Designing a minibinder for a Rhodococcus SMI1/KNR4 family protein

The target is an SMI1/KNR4 family protein from Rhodococcus, or possibly one domain of it: MTTSITDVLNAYFSGQQTHISTHPRQPVGDATLFDPPCEIPGIAENWDLDALPDDLLNLWTSTAECRLHHDNGLRRESITLLSPSASKALTARELMFWGIDDRRLAKDDIIFGTLLVEPELLVFDPTRDEYTILLASMLEERKDWPVVGRNLADFLLRYRHSSSQNPWRASVVKPNSPRIGC

The starting binder is a helical protein of 68 residues: MDAEKRKRYGAYAAFKAEDYGYSEEEAKEVAELAEQDLDILQELKYFAERGVDPEKAIERLKELVARR

This is the structural model for those sequences.
């Protein structure tokens, strides 16, 4: 059963309300914010539409950029789903520093989101059929990055429904490496 | 305590500081702080999001490291 990006965003738009976090350091902005949809030519200026995952095209034609706030029961969290141009710029900058290899960012990875305070990056791996959403800690190698969604819609649902007891940052798949399973 | 990881973290923090508009000398200070405290990258991002001037941000980062 697959929930569309549009359905998930509509749930955020209509039902998600700002909760005041008890976290000592308040995030910038208290409400979920949605920019107007991006027009197709604006997306095409930065991304090859034929190669762009449908989930990202659907996201950007629903909202060019948005910030999603969530109170997980202990603190308030925020993520920004980046615009096409911000996503392209950030992806290029990170690849410039780390280089192209499989230890961190791969050639086709797309950084599509950031956390307000935390330095981790939300990465879409378009070469995979499932488990495409990674929470990238650039100080760690790719093999240790949690998989936080089967696809973008699944990630957004997990984020929306997460809690201190069921956190969205936990990997949805077990690692393939035996050293983690030990 | 992985010294190589700390140096890499410092270099990355300096790279991000330059993205946030810090001078080369200011980014070097950030790198040195980040080598001492793994939370510096998060604090740097926090100040950048709030538009805090780099010189003032570095002052606060030094205070944070000194208190830890």
């Amino acid at each position: 059963m697959t929930t569309s990006i549009t359905d998930v965003l509509n749930a955020y738009f209509s039902g998600q309300q700002t909760h005041i976090s008890t976290h000592p350091r308040q995030p910038v902005g208290d409400a979920t914010l949605f920019d107007p949809p991006c027009e197709i030519p604006g997306i095409a200026e930065n991304w090859d539409l034929d190669a762009l995952p449908d989930d990202l095209l659907n996201l950007w034609t629903s909202t060019a950029e948005c910030r999603l706030h969530h109170d997980n029961g202990l603190r308030r969290e925020s993520i920004t789903l980046l615009s096409p141009s911000a996503s392209k710029a950030l992806t290029a900058r990170e690849l410039m520093f780390w280089g192209i290899d499989d230890r961190r960012l791969a050639k086709d990875d797309i950084i599509f989101g950031t956390l307000l305070v935390e330095p981790e990056l939300l990465v879409f791996d378009p070469t995979r059929d499932e488990y495409t959403i990674l929470l990238a800690s650039m100080l760690e190698e790719r093999k240790d990055w949690p998989v936080v969604g089967r696809n973008l819609a699944d990630f957004l649902l997990r984020y929306r429904h997460s809690s201190s007891q069921n956190p969205w940052r936990a990997s949805v798949v077990k690692p393939n490496s035996p050293r983690i399973g030990c | 305590m992985d010294a190589e990881k700390r140096k890499r973290y410092g270099a990355y923090a300096a790279f991000k500081a330059e993205d946030y508009g810090y001078s080369e000398e200011e980014a070097k200070e950030v790198a040195e702080l980040a080598e001492q405290d793994l939370d510096i990258l998060q604090e740097l991002k926090y100040f950048a999001e709030r538009g805090v001037d780099p010189e003032k941000a570095i002052e606060r980062l030094k205070e944070l490291v000194a208190r830890r």

The target's site includes a helical patch, where charged Arg93 and Glu94 sit beside hydrophobic Met96, Phe97 and Trp98. Nearby lie a mostly loop segment from Leu115 to Pro119 and a loop bearing Met138 and Leu139. Binder helix 1 covers the patch and reaches Leu139, while helix 3 follows the segment.

The structures and outcomes here are all computed, and none has been checked by experiment. Each trial makes substitutions in the parent, the best binder so far, and is compared with it.

What happens with p.Tyr12His, p.Glu43Tyr and p.Tyr46Ala? Predicted binding is far weaker, and the binder cannot be placed reliably. In the parent, Tyr12 of helix 1 hydrogen bonds to target Glu94 and nestles among Phe97, Trp98 and Met138, while Glu43 and Tyr46 of helix 3 engage target Arg25. Both helices change, so the blame cannot be assigned.

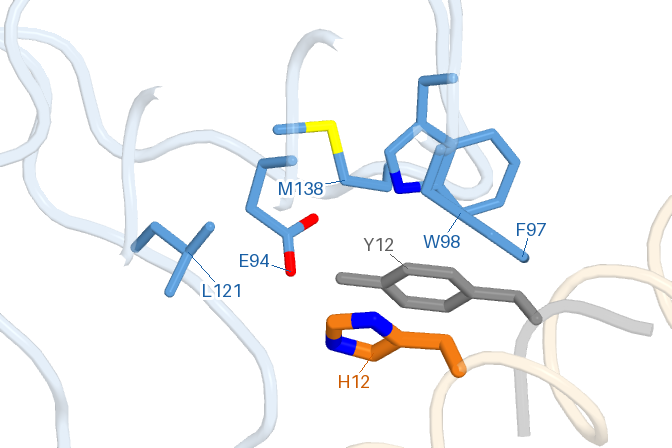
Here p.Tyr12His appears near target Glu94, Phe97 and Trp98, with the old side chain gray, the new orange and target residues blue. Here and below, any dashes link polar atoms that lie close in one sampled model; the text follows the consensus of the predictions, so the two can differ.

How do p.Glu4Lys, p.Ala11Glu and p.Asp19Glu, all in helix 1, fare? Predicted affinity is higher, and this becomes the parent. Binder Lys4 makes no lasting contact, and Glu11 rests on target Phe97 as alanine did. Binder Glu19 keeps the salt bridge to target Arg93 and now also lies against it, despite the nearby negative Glu94. The backbone of binder Phe15 gains a hydrogen bond to that arginine. Glutamate's longer reach may help, but no substitution is isolated.

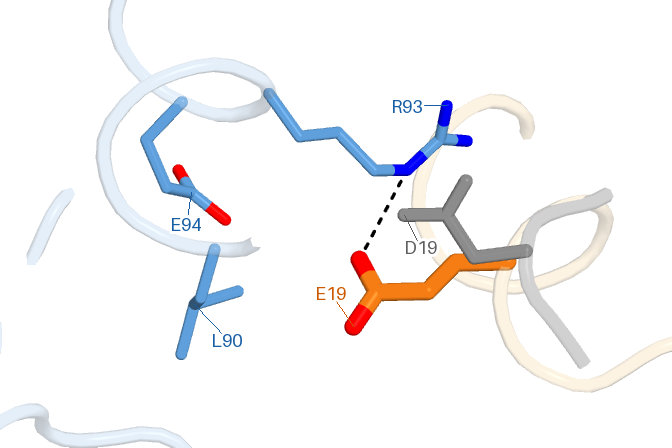
The substitution p.Asp19Glu is shown with target Leu90, Arg93 and Glu94.

What about p.Glu11Ile, p.Glu19Asn and p.Lys45Gln? Together they are expected to hurt greatly, leaving no trustworthy pose. Neutral asparagine cannot keep the salt bridge to target Arg93, and replacing Lys45 in binder helix 3 may disturb its hydrogen bond to the backbone of target Leu115.

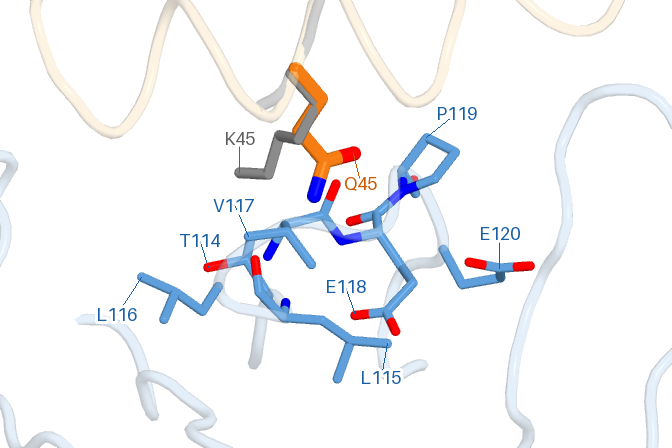
Laid onto the parent's pose, p.Lys45Gln is shown with target Leu115 through Pro119.

Does p.Tyr9Ala alone make a difference? Predicted binding is about the same, and the parent stays. In helix 1, alanine still touches target Leu139 but loses tyrosine's hydrogen bond to its backbone. Binder Lys5 gains a salt bridge to target Glu140, while binder Glu49 leaves target Leu116. The ring appears dispensable.

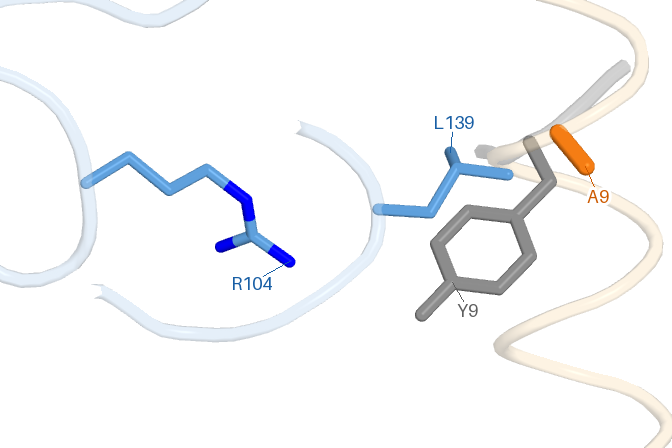
Target Arg104 and Leu139 are drawn beside p.Tyr9Ala.

And p.Glu11Leu alone? Predicted affinity is much lower. Leucine might seem a natural partner for target Phe97, yet it only grazes the ring that glutamate rested on. Binder Tyr9 also loses its hydrogen bond to target Leu139, and binder Leu41 its contact there, suggesting that the binder sits less snugly.

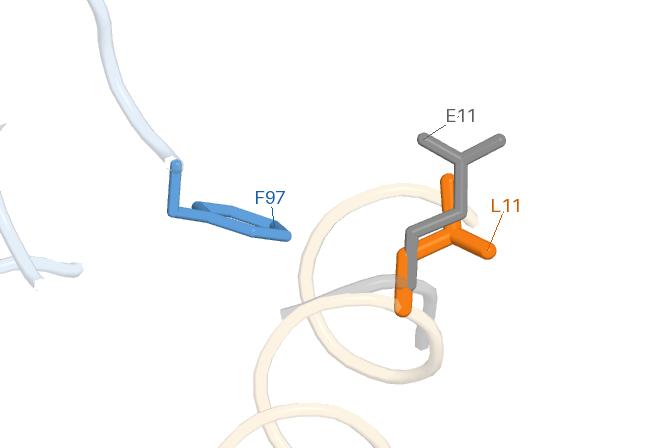
Target Phe97 is drawn beside p.Glu11Leu.

What do three aromatic substitutions, p.Glu11Trp, p.Phe15Trp and p.Glu19Phe, bring? Far weaker predicted binding, with no dependable placement. Binder Phe15 fits against target Arg93, Met96 and Phe97, and larger rings may crowd that surface. Binder Phe19 also cannot form the salt bridge.

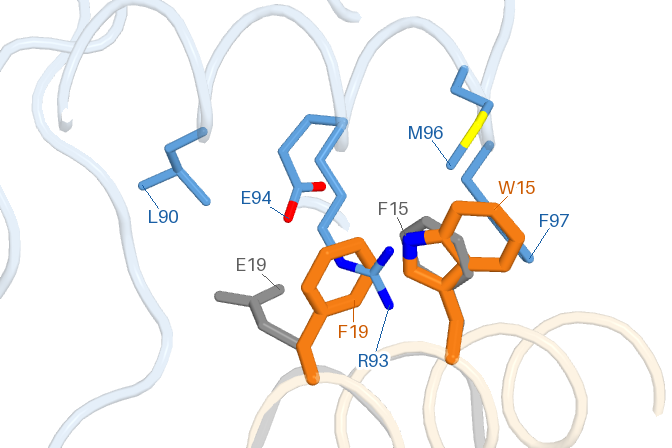
On the parent's pose, p.Phe15Trp and p.Glu19Phe appear with target Arg93, Met96 and Phe97.

Where does p.Tyr9Asn lead? Predicted binding is stronger, and the substitution is carried forward. Asparagine touches target Leu139 without tyrosine's hydrogen bond, while binder Lys45 gains one to the backbone of target Glu118. Since alanine made little difference, shrinking the side chain is not the whole explanation. A compact polar residue may let the binder settle differently.

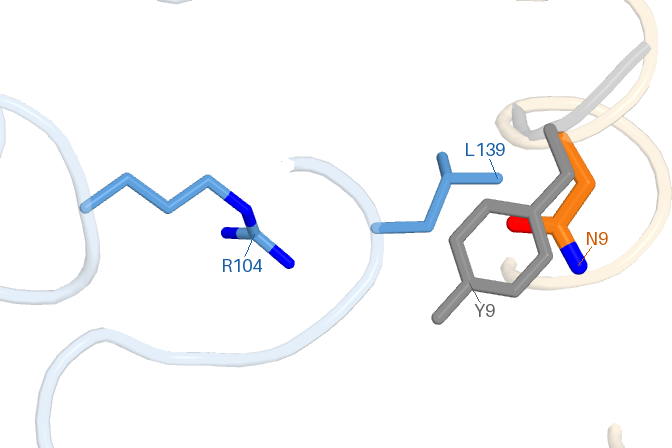
The substitution p.Tyr9Asn is shown with target Arg104 and Leu139.

How does this parent take p.Asn9Asp, p.Tyr12His and p.Glu49Val? Predicted affinity falls sharply, and the pose is uncertain. Histidine may be too short to reach target Glu94 while filling tyrosine's space. However, the other substitutions alter residues touching target Leu139 and Leu116, and could contribute too.

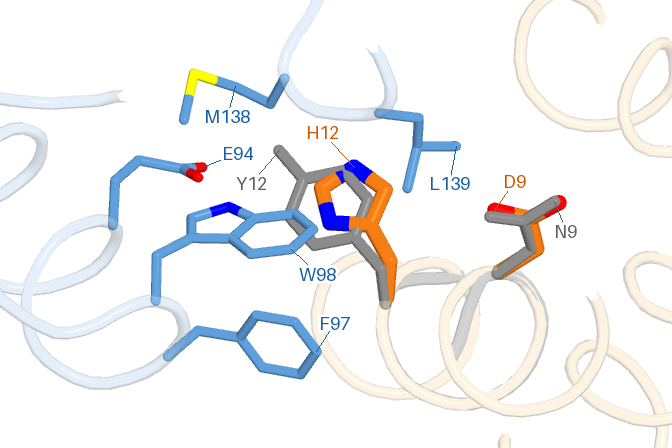
On the parent's pose, p.Tyr12His and p.Asn9Asp appear with target Glu94, Trp98 and Leu139.

What follows from p.Tyr12Met, p.Leu38Trp and p.Glu49Tyr? The set is expected to hurt badly, and no convincing complex emerges. Methionine is hydrophobic but lacks the ring and the hydroxyl that bonds to target Glu94. Helix 3 also acquires bulk where it meets target Leu139 and Leu116.

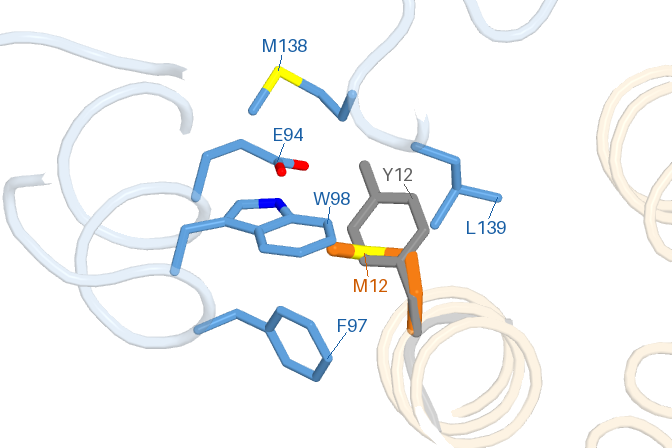
Laid onto the parent's pose, p.Tyr12Met is shown with target Glu94, Phe97 and Trp98.

What if p.Asn9Phe, p.Tyr12His and p.Leu41Trp come together? Predicted binding is much weaker, and the binder sits in a different pose. Binder His12 touches target Pro119, Met138 and Leu139, without tyrosine's hold on Glu94, Phe97 and Trp98. Binder Phe9 and Trp41 both meet target Leu139, and the tryptophan hydrogen bonds to target Glu140. These contacts apparently cannot replace those lost.

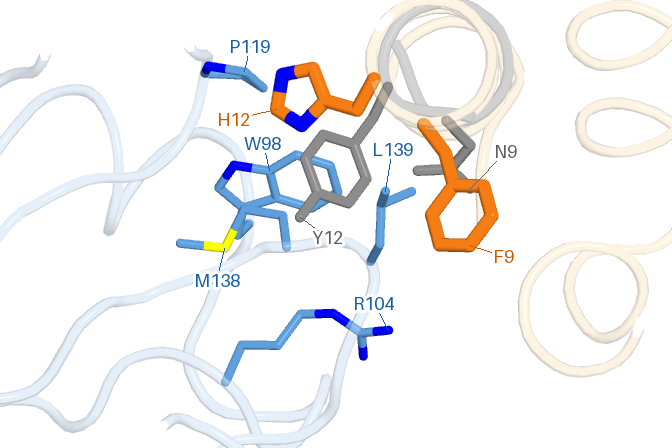
With the old binder laid onto the new pose, p.Tyr12His and p.Asn9Phe appear near target Pro119, Met138 and Leu139.

What of p.Asp39Glu in helix 3 and p.Leu61Phe in helix 4? The pair is expected to help, and it joins the parent. Neither position holds steady contact with the target before or after, and binder Lys45 loses its hydrogen bond to target Glu118. The contacts do not explain this gain.

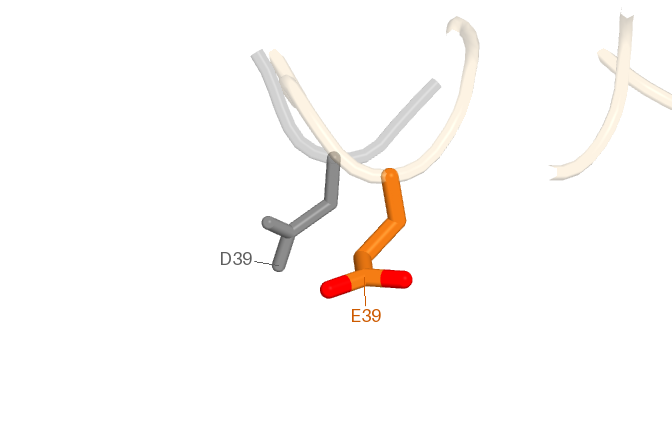
The substitution p.Asp39Glu is shown, with no target residue near enough to draw.

How do the charges of p.Phe15Arg, p.Leu38Asp and p.Gln42Glu play out? Predicted affinity is far lower, with no reliable pose. Arginine would put positive charge beside target Arg93 and remove the ring lying on Met96 and Phe97. The new acids would face target Leu139 and Pro119, probably poor surroundings for charge.

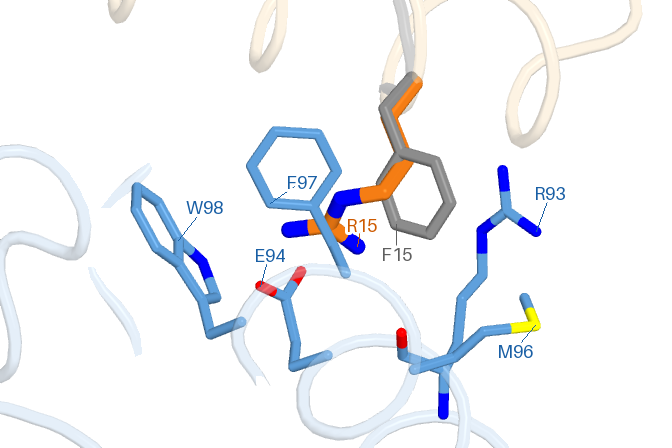
On the parent's pose, p.Phe15Arg appears with target Arg93, Met96 and Phe97.

And p.Tyr12Arg, p.Glu18Lys and p.Glu49Lys? Modelled binding is much weaker, and the binder's placement is unresolved. Arginine could in principle pair with target Glu94, but probably fits the hydrophobic neighbors poorly. Binder Lys49 would also put like charge where this parent has a salt bridge to target Arg67.

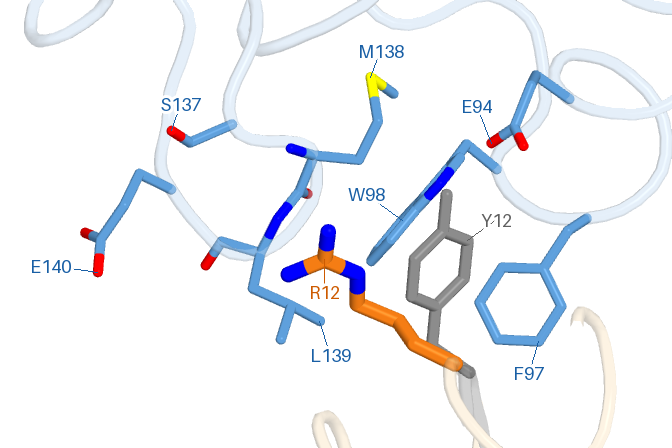
Laid onto the parent's pose, p.Tyr12Arg is shown with target Glu94, Trp98 and Met138.

What comes of p.Lys5Tyr, p.Glu11Asp and p.Glu18Asp? They are expected to hurt considerably. Binder Asp18 gains a salt bridge to target Arg93, but binder Asp11 only brushes target Phe97. Binder position 5 loses its faint touch on target Leu139, and binder Leu41 leaves it too. An added salt bridge does not guarantee a better design.

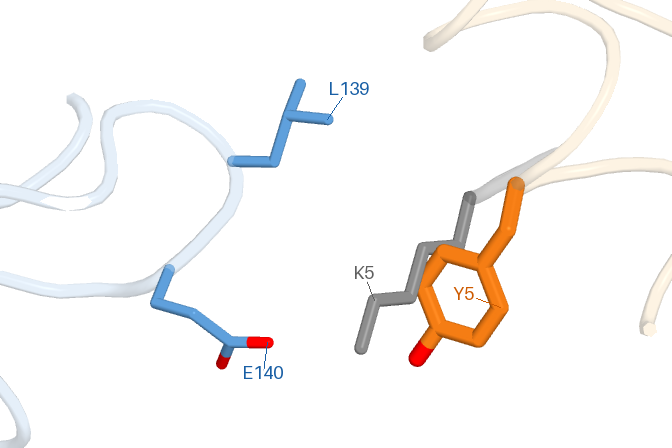
Target Leu139 and Glu140 are drawn beside p.Lys5Tyr.

Which way do p.Lys5Val, p.Arg8Met and p.Glu19Asp move things? Predicted binding is far weaker. Binder Met8 stays against target Trp98 and removes a like charge near target Arg104, and binder Asp19 keeps its salt bridge. Yet binder Asn9 and Glu11 lose their packing, and Phe15 its backbone hydrogen bond, suggesting that helix 1 loosens along its length.

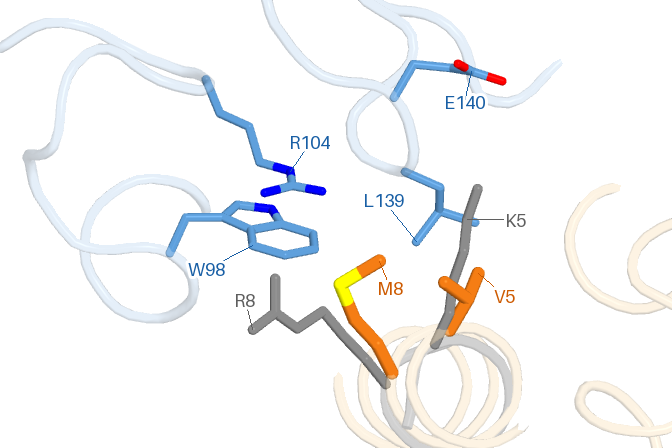
The substitutions p.Arg8Met and p.Lys5Val are shown with target Trp98, Arg104 and Leu139.

What happens with p.Glu11Asp, p.Glu26Ser and p.Leu38Pro? Predicted affinity is higher, and all three are kept. Binder Asp11 now rests on target Phe97, so its earlier showing probably depended on its companions. Binder Ser26 in helix 2 makes no lasting contact, and Pro38 only grazes target Leu139. Binder Gln42 gains a hydrogen bond to the backbone of target Val117 and contact with Glu118, while binder Lys45 reaches target Pro119. Proline may reposition helix 3, though its effect is not isolated.

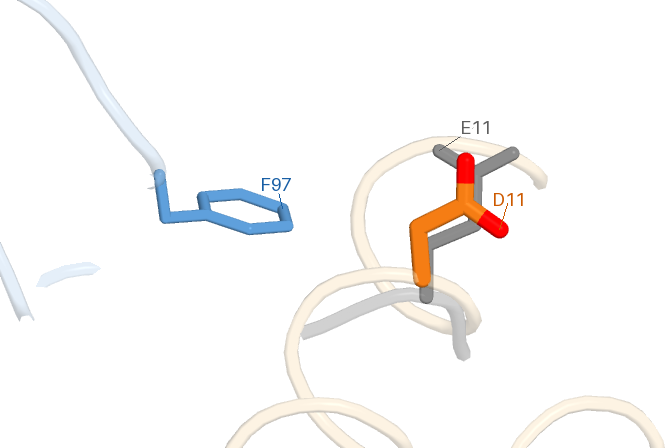
Target Phe97 is drawn beside p.Glu11Asp.

This is the best design overall, with far stronger predicted binding than the start and a confidently modelled interface. It carries p.Glu4Lys, p.Tyr9Asn, p.Ala11Asp, p.Asp19Glu, p.Glu26Ser, p.Leu38Pro, p.Asp39Glu and p.Leu61Phe: MDAKKRKRNGDYAAFKAEEYGYSEESAKEVAELAEQDPEILQELKYFAERGVDPEKAIERFKELVARR

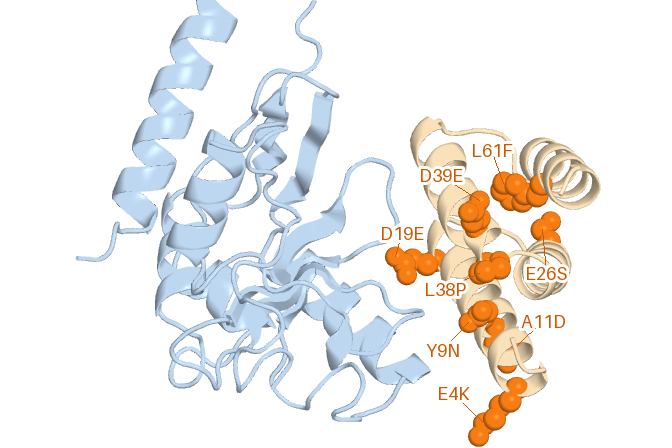
The whole final complex shows the target pale blue, the binder pale orange and side chains that differ from the start as orange spheres.

What, then, does this target want? On binder helix 1, the predictions favor Tyr12 and Phe15 against the hydrophobic patch, with Lys16 and Glu19 pairing with target Glu94 and Arg93. They favor compact, polar asparagine at binder position 9 and an acidic residue at 11. On helix 3, they favor hydrophobic Leu41 against target Pro119 and Leu139, with Gln42 and Lys45 offering hydrogen bonds to the target's backbone.

The predictions argue most directly against leucine at binder position 11. They also disfavor replacing Tyr12 or Phe15, removing the charge at 19 and crowding the interface with larger rings, though these warnings rest on substitutions made in groups.